Designing a minibinder against an actinomycete DUF4129 domain-containing protein

This site posed the problem of covering a largely nonpolar surface while also satisfying the polar groups within and around it. The target, a DUF4129 domain-containing protein from Actinomycetes, presented aliphatic side chains on its helices, a loop with exposed backbone, and scattered charges. The binder was a 63-residue miniprotein with two helices joined by a loop. None of these binders was made or assayed, so all structures and binding effects here are computed predictions.

Target sequence: MRPFSITTDRGRREWAAVIKAMEGALVLYRHSLGTLARLWRYLHDRTGGSICGLSDLIRESAIEAVLSSQETITRGLMDTIEISEYAQTYYHRNRRTAHARR

Starting binder sequence: MKKLEKRLKDQEKSLDEIAESILEFLEKNGKSDEEFFKKLAKKVQKKNSKKTKALEKKYKKLK

In silico complex, binder last:
Amino acid sequence: MRPFSITTDRGRREWAAVIKAMEGALVLYRHSLGTLARLWRYLHDRTGGSICGLSDLIRESAIEAVLSSQETITRGLMDTIEISEYAQTYYHRNRRTAHARR
Amino acid sequence: MKKLEKRLKDQEKSLDEIAESILEFLEKNGKSDEEFFKKLAKKVQKKNSKKTKALEKKYKKLK
Repeated sequence: MRPFSITTDRGRREWAAVIKAMEGALVLYRHSLGTLARLWRYLHDRTGGSICGLSDLIRESAIEAVLSSQETITRGLMDTIEISEYAQTYYHRNRRTAHARR
Repeated sequence: MKKLEKRLKDQEKSLDEIAESILEFLEKNGKSDEEFFKKLAKKVQKKNSKKTKALEKKYKKLK
């Protein structure tokens, strides 16, 4: 799978839409839908536009949001999440196919 | 402690399900589709609104 592009209007809209879809799956009672979608450039910078990277960053951030009792994900919270570990963590999650989604 | 673990498991399950839905769509269609993501977002938002309201209610009862 090719990463999402943000150099075209279509690619940017698709990236923001997939962010919003994943953001909608958050079960954090203080989090407002749209917060992460508005950070689409930041998220693209952190993940390279990868679905796997986006999913891992959001998942780890959601864990921290619960543990810290913040109950929302902010840019500041995401800054504390180590980006280099996402590829290794995502490989662990790749239960259906090994190495396919690195 | 036990409630916290359930919160984390429920959160991860929700995120796993949406990631799988997105990946399965991309594998089947071979391309991104903004309309699919928008429809998926609306569906999940409605589901999550119910869950987050329930959590807020539980938090008020516990402290």

Every replacement was made in the binder, and each variant was built on the running best and compared with it.

The first variant combined Q11N and L26M in the first helix. Binder Gln11 had touched target Leu26, Val27 and Ala62 and hydrogen-bonded to the Val27 backbone, while binder Leu26 had touched target Met1. Predicted affinity was essentially unchanged, and the starting design remained the running best. Asn11 kept the hydrogen bond with fewer side-chain contacts, and Met26 shifted to target Phe4. The shorter amide seemed able to do the same polar job.

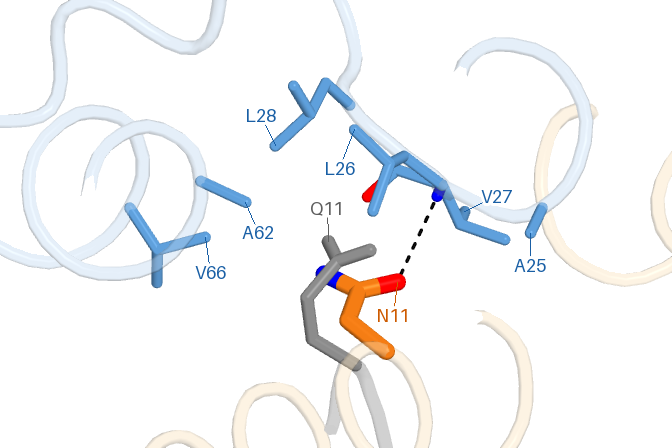
Q11N near target Ala25, Leu26, Val27 and Ala62, with the old side chain gray, the new one orange and target residues blue. The close-ups each come from a single predicted structure, whose polar contacts are dashed; the text goes by what most predictions agree on, which may be fewer bonds.

Q11N was next paired with Y59L, at a second-helix tyrosine that had rested against target Tyr29. The modelled interaction became much weaker. No reliable bound arrangement emerged, so new contacts could not be read. Since Asn11 had been tolerated before, suspicion fell on the loss of the aromatic ring at position 59.

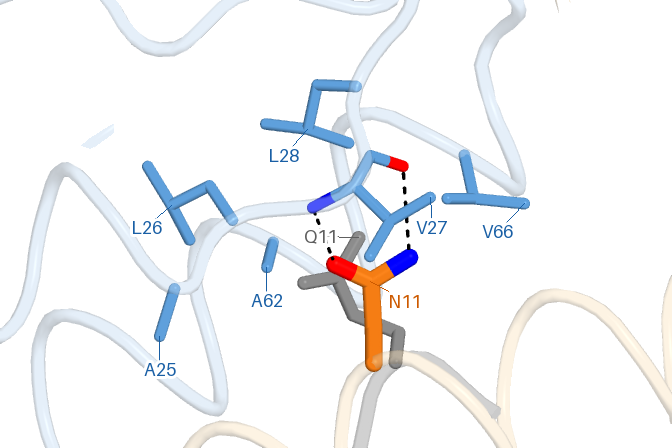
Q11N beside target Leu26, Val27 and Ala62.

L23M, K60R and K63Q came together. Binder Leu23 had contacted target Ile51, and the two C-terminal lysines had no consistent partners. Predicted affinity increased, and all three were carried forward. Met23 stayed on Ile51, Arg60 and Gln63 remained unengaged, and binder Ala41 picked up target Lys20. Flexible methionine may have fitted better, but the contacts did not single out a cause.

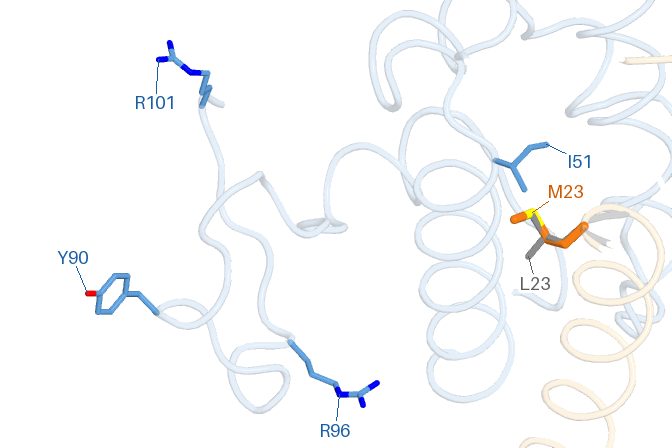
L23M shown with target Ile51, Tyr90, Arg96 and Arg101.

Another variant joined Q11N, again at the glutamine bonded to the target's Val27 backbone, with I18V. Binder Ile18 had lain against target Ala21, Met22 and Ala25. The pair was expected to enhance affinity and entered the running best. Asn11 preserved the hydrogen bond, binder Val18 kept the isoleucine's partners, and binder Leu15 reached target Met22. A smaller side chain may have let the helix settle more closely, although I18V was never tried alone.

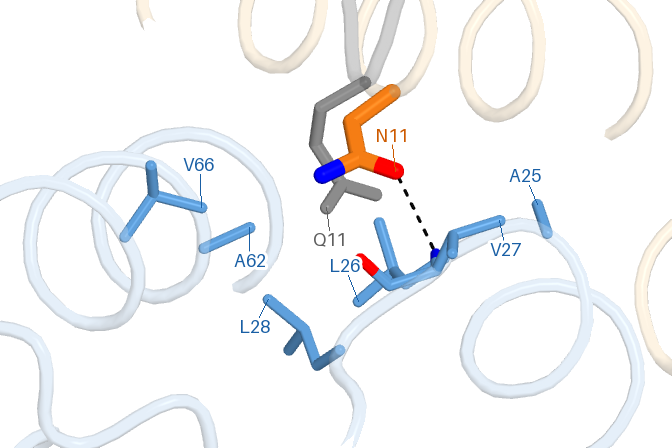
Q11N with target Ala25, Leu26, Val27 and Leu28.

R7L, M23E and S32P were then introduced. Binder Arg7 had hydrogen-bonded to the target's Val27 backbone, touched Val66 and formed a salt bridge with Glu71. Binder Met23 had contacted target Met1 and Ile51, and Ser32 had contacted target Glu14. Predicted affinity decreased sharply. Leu7 retained only Val66 and Glu23 only Ile51, while Pro32 added target Phe4. Losing the arginine's polar bonds and placing a carboxylate against a nonpolar residue were both plausible costs.

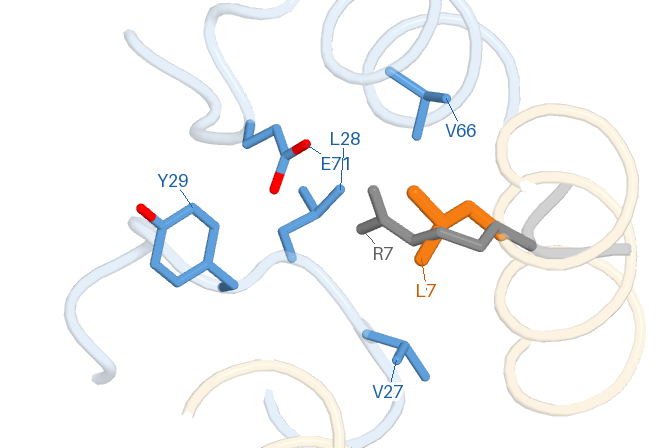
R7L near target Val27, Val66 and Glu71.

R7K was combined with E56L, changing the arginine that linked target Val27 and Glu71 and a glutamate that had only grazed target Tyr29. This was expected to reduce affinity greatly. Lys7 kept both the backbone bond and the salt bridge, and also touched Tyr29. Leu56 found no steady partner, and binder Tyr59 lost its contact with that tyrosine. Disturbed packing around the target loop may have contributed, but the retained bonds made so large a loss hard to explain.

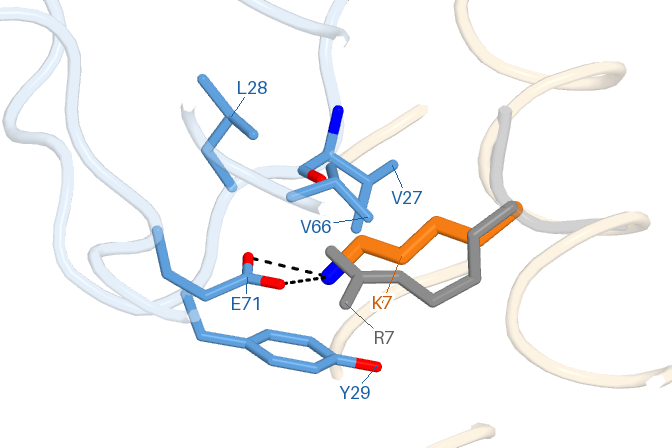
R7K beside target Val27, Tyr29, Val66 and Glu71.

The next variant carried R7Y, N11T and A41L. Binder Arg7 and Asn11 had both bonded to the target's Val27 backbone, and Ala41 had sat against target Lys20 and Ala21. The modelled interaction weakened severely, leaving no dependable complex to inspect. Both hydrogen-bonding side chains had changed shape, and leucine may have crowded a space suited to alanine.

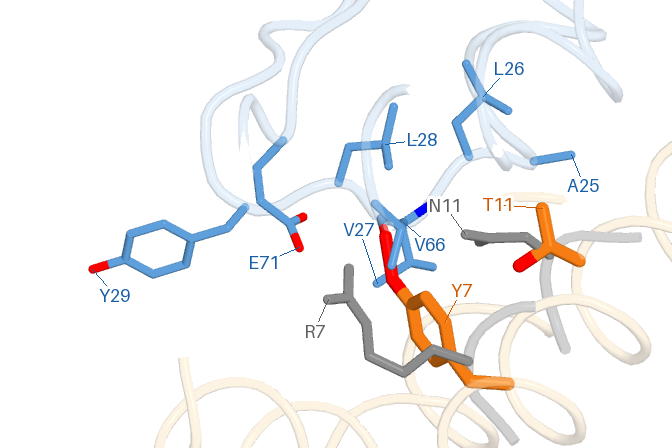
R7Y and N11T along target residues Ala25 to Tyr29, with Val66 and Glu71.

In E12Q, F37M and L40Y, the original binder residues covered two regions. Glu12 had touched target Arg59, Phe37 had spanned target Phe4, Glu14, Ala17 and Val18, and Leu40 had met target Ala21. A large decrease in predicted affinity followed. Gln12 formed hydrogen bonds with Arg59, but Met37 reached only Ala17 and Val18, and Tyr40 scarcely met Ala21. The new polar bonds apparently could not offset poorer nonpolar packing.

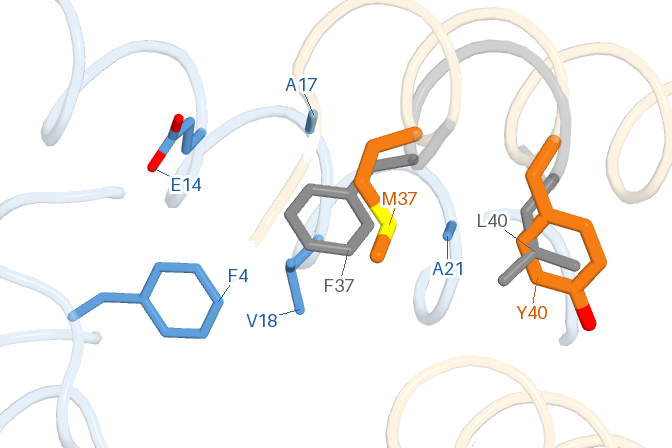
F37M and L40Y facing target Phe4, Glu14, Ala17, Val18 and Ala21.

E12W, V18W and M23Y placed aromatic rings along the first helix. Binder Glu12 had contacted target Arg59, Val18 the target's Ala21, Met22 and Ala25, and Met23 the target's Met1 and Ile51. Predicted affinity fell steeply, and the binder had no well-defined position on the target. Crowding was a likely reason, particularly where tryptophan replaced the compact valine.

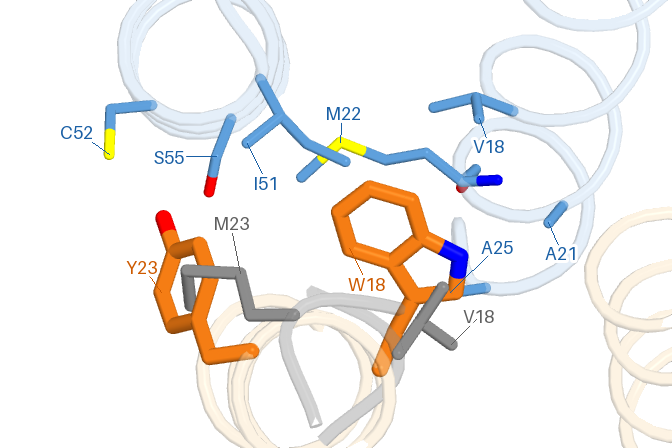
V18W and M23Y near target Ala21, Met22, Ala25 and Ile51.

F37L, L40M and V44A altered the second helix. Binder Phe37 had covered the patch around target Phe4 and Ala17, Leu40 had touched target Ala21, and Val44 had touched target Gly24 and Ala25. The modelled interaction got far weaker. Leu37 lost Phe4 and Glu14, Met40 only brushed Ala21, and Ala44 kept the same neighbours with less surface. As with methionine earlier, a nonaromatic residue at position 37 seemed to cover too little, though position 40 had changed both times.

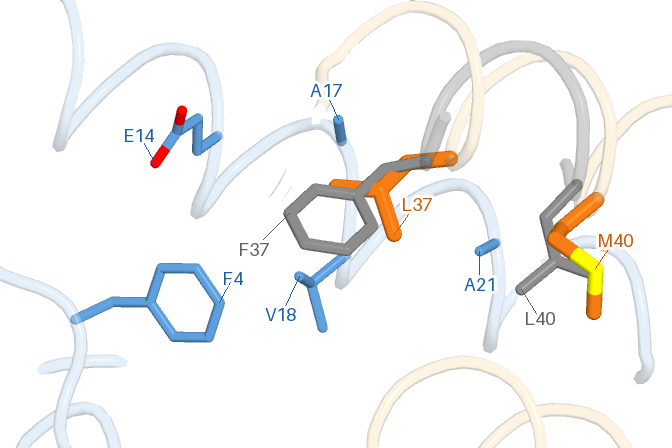
F37L and L40M with target Phe4, Ala17, Val18 and Ala21.

R7K returned alongside S49I. Binder Arg7 had engaged target Val27, Val66 and Glu71, whereas Ser49 had no regular contact. Predicted affinity decreased. Lys7 held the salt bridge but lost the backbone bond, Ile49 just reached target Leu33, and binder Tyr59 again left target Tyr29. Lysine's single amino group may have organized this region less well than arginine's broad guanidinium.

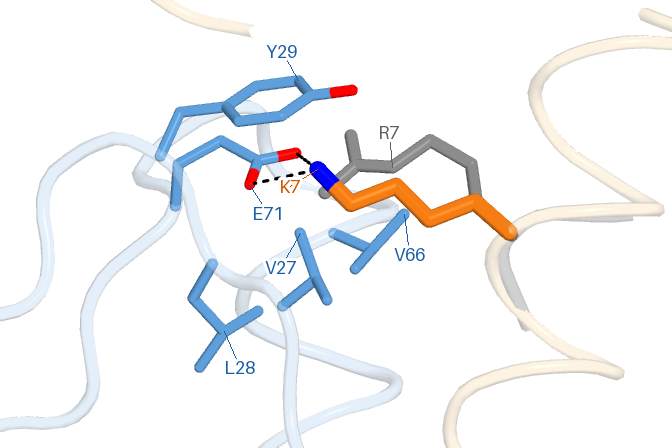
R7K near target Val27, Tyr29 and Glu71.

R7H, K31M and Y59F followed. Besides Arg7, with its bonds to target Val27 and Glu71, they changed binder Lys31, which lacked a steady partner, and Tyr59, which lay on target Tyr29. The combination was expected to reduce affinity. His7 hydrogen-bonded to Glu71 but gave up the salt bridge and backbone bond, Met31 stayed unengaged, and Phe59 still met Tyr29. The shorter, mostly neutral histidine was the most evident suspect.

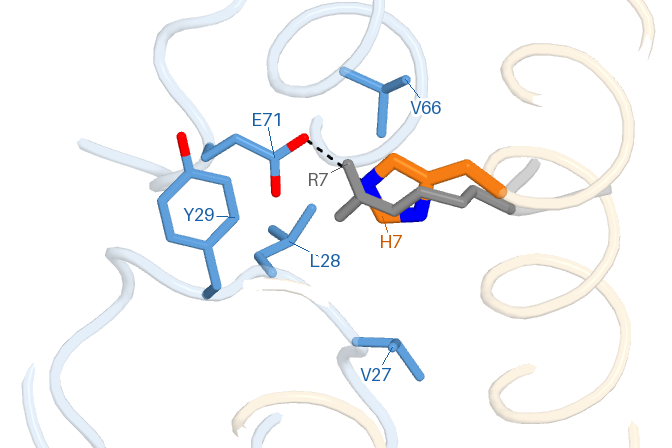
R7H with target Val27, Val66 and Glu71.

E12D and L15N changed neighbouring turns of the first helix. Binder Glu12 had touched target Arg59, and Leu15 had nestled among target Met22, Ala25, Ile58 and Arg59. The modelled interaction got weaker. Asp12 made a salt bridge with Arg59, and Asn15 hydrogen-bonded to target Ser55 and Arg59 but lost the leucine's nonpolar partners. Polar groups must shed water to bind, so these bonds probably did not repay the lost hydrophobic burial.

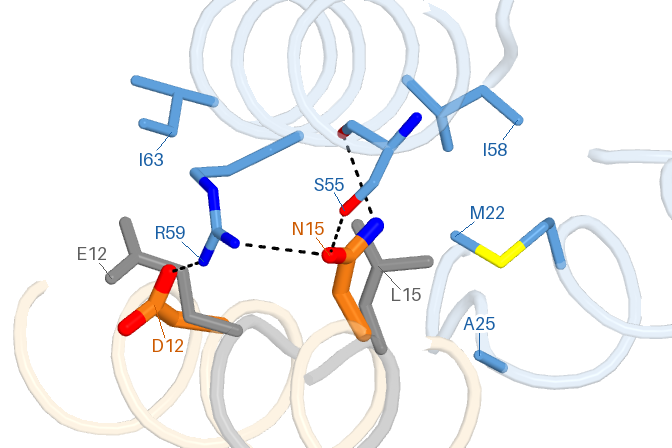
L15N and E12D among target Met22, Ala25, Ser55, Ile58 and Arg59.

V18Y, G30Y and N48S were tried together. Binder Val18 had faced target Ala21, Met22 and Ala25, Gly30 had no stable target contact, and Asn48 had touched target Val27 and bonded to the backbone of Gly24 and Ala25. Predicted affinity dropped substantially, with no trustworthy binding geometry. Tyrosine may have been too bulky at position 18, serine too short at 48, or glycine needed for the binder's turn.

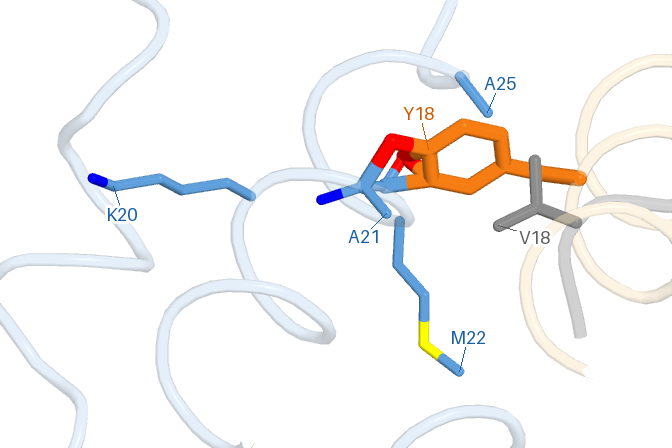
V18Y beside target Lys20, Ala21, Met22 and Ala25.

E12D appeared again with L15R and E34D. Binder Glu12 and Leu15 had both contacted target Arg59, the leucine also meeting Met22, Ala25 and Ile58, and Glu34 had formed a salt bridge with target Arg13. These replacements were expected to reduce affinity markedly. No convincing complex was obtained. Arg15 would have brought positive charge into a nonpolar patch beside Arg59, which seemed the likeliest difficulty.

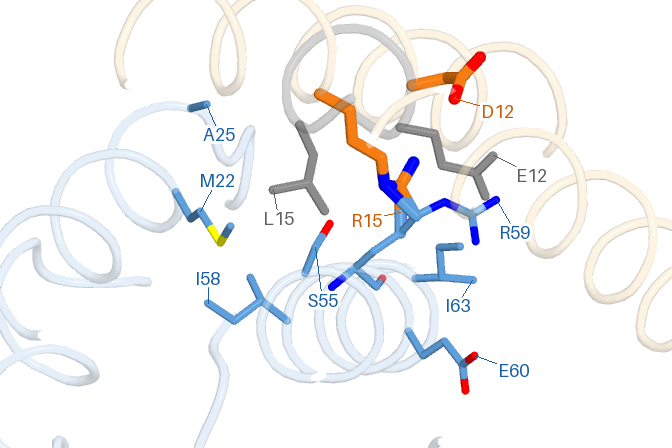
L15R and E12D near target Met22, Ile58, Arg59 and Glu60.

S32P, D33S and T52V involved the binder's loop and second helix. Ser32 had touched target Glu14, Asp33 had grazed it, and Thr52 had only skimmed the target loop from Leu26 to Tyr29. The modelled interaction got stronger, and this variant became the running best. Pro32 added target Phe4, Ser33 stayed marginal, and Val52 settled against target Val27 and Tyr29. Swapping threonine's hydroxyl for a methyl, stiffening the binder loop and removing a negative charge near Glu14 could each have helped. Pro32's presence here also suggested that its companions had caused the earlier loss.

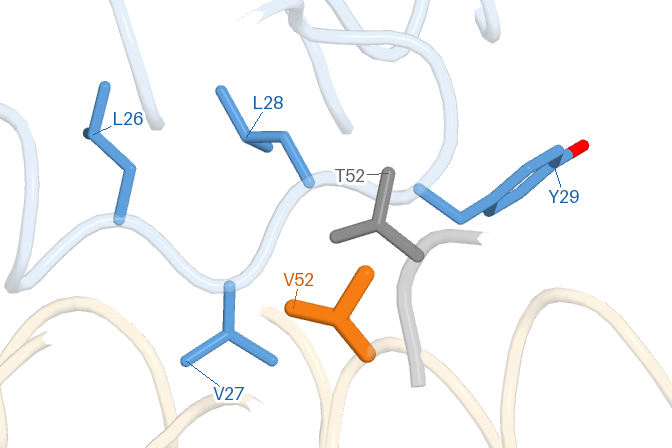
T52V against target Leu26, Val27, Leu28 and Tyr29.

On that background came R7K, L26M and Q45E. Binder Arg7 had still engaged target Val27, Val66 and Glu71, binder Leu26 had touched target Met1, and Gln45 had touched target Leu33. Predicted affinity decreased greatly. Lys7 retained Val66 and the salt bridge but not the backbone bond, while Met26 and Glu45 kept their predecessors' partners. Poorer anchoring at position 7 or the new charge beside Leu33 could have been responsible.

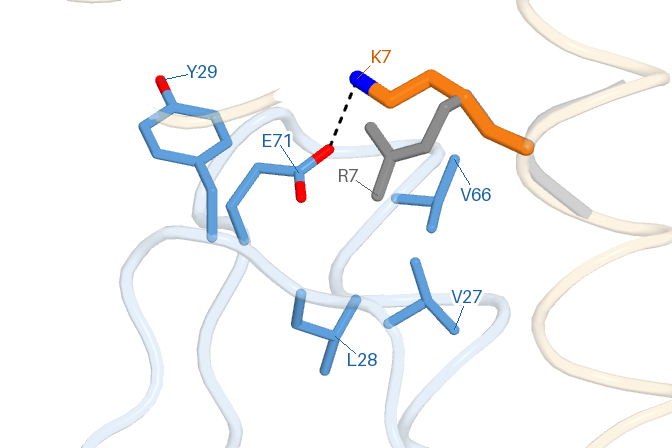
R7K shown with target Val27, Val66 and Glu71.

R7K and Q45E were also made without L26M, again replacing the arginine that bridged target Val27 and Glu71 and the glutamine on target Leu33. Once more the modelled interaction was much weaker. Lys7 lacked the backbone bond and Glu45 remained on Leu33, so the loss did not require L26M. Lysine had now accompanied a decrease with every set of partners, even when it kept that bond, suggesting that arginine's shape mattered beyond its charge.

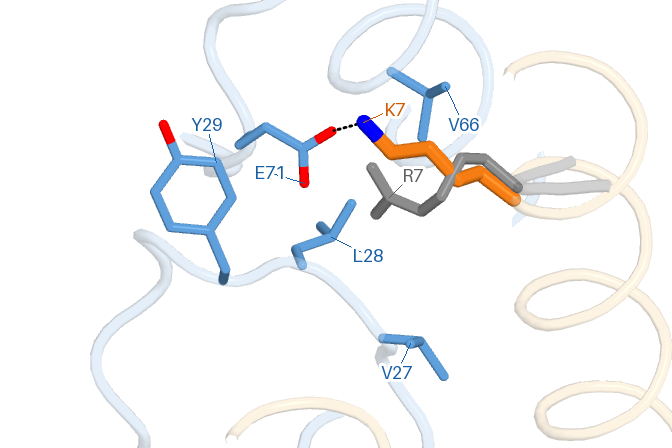
R7K beside target Val27, Leu28, Tyr29, Val66 and Glu71.

The best design overall carried Q11N, I18V, L23M, S32P, D33S, T52V, K60R and K63Q. Its predicted affinity was far higher than that of the starting design, and its interface was modelled with confidence.

Final binder sequence: MKKLEKRLKDNEKSLDEVAESIMEFLEKNGKPSEEFFKKLAKKVQKKNSKKVKALEKKYRKLQ

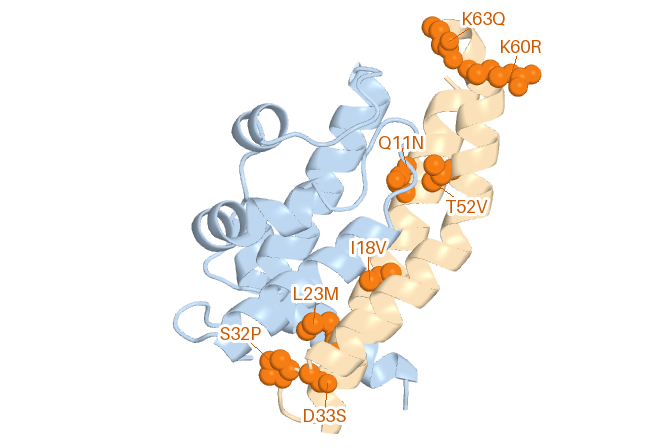
The whole final complex, with the target pale blue, the binder pale orange and side chains that differ from the start as orange spheres.

Because replacements always came in groups, the preferences at individual positions remained inferences. The predictions favored a nonpolar core on the binder, with leucine at 15 against target Ile58 and its neighbours, compact valine at 18 against target Ala21, Met22 and Ala25, and Ile22 and Met23 over target Ile51. Binder Pro32 and Phe37 covered target Phe4, while Leu40, Ala41 and Val44 followed the target helix from Lys20 to Ala25. Near target Tyr29, the favored residues were valine at 52 and an aromatic ring at 59.

Around that core, the predictions favored arginine at binder position 7 to join the target's Val27 backbone and Glu71, an amide at 11, and Ser14 and Asn48 for further backbone hydrogen bonds. Binder Asp16 and Glu34 paired with target Arg59 and Arg13. The changes to avoid, on this computed evidence, were replacing Arg7 even with lysine, putting large rings at 18, making position 15 polar or charged, giving up the Phe37 and Leu40 pair, and possibly adding negative charge at 23 or 45.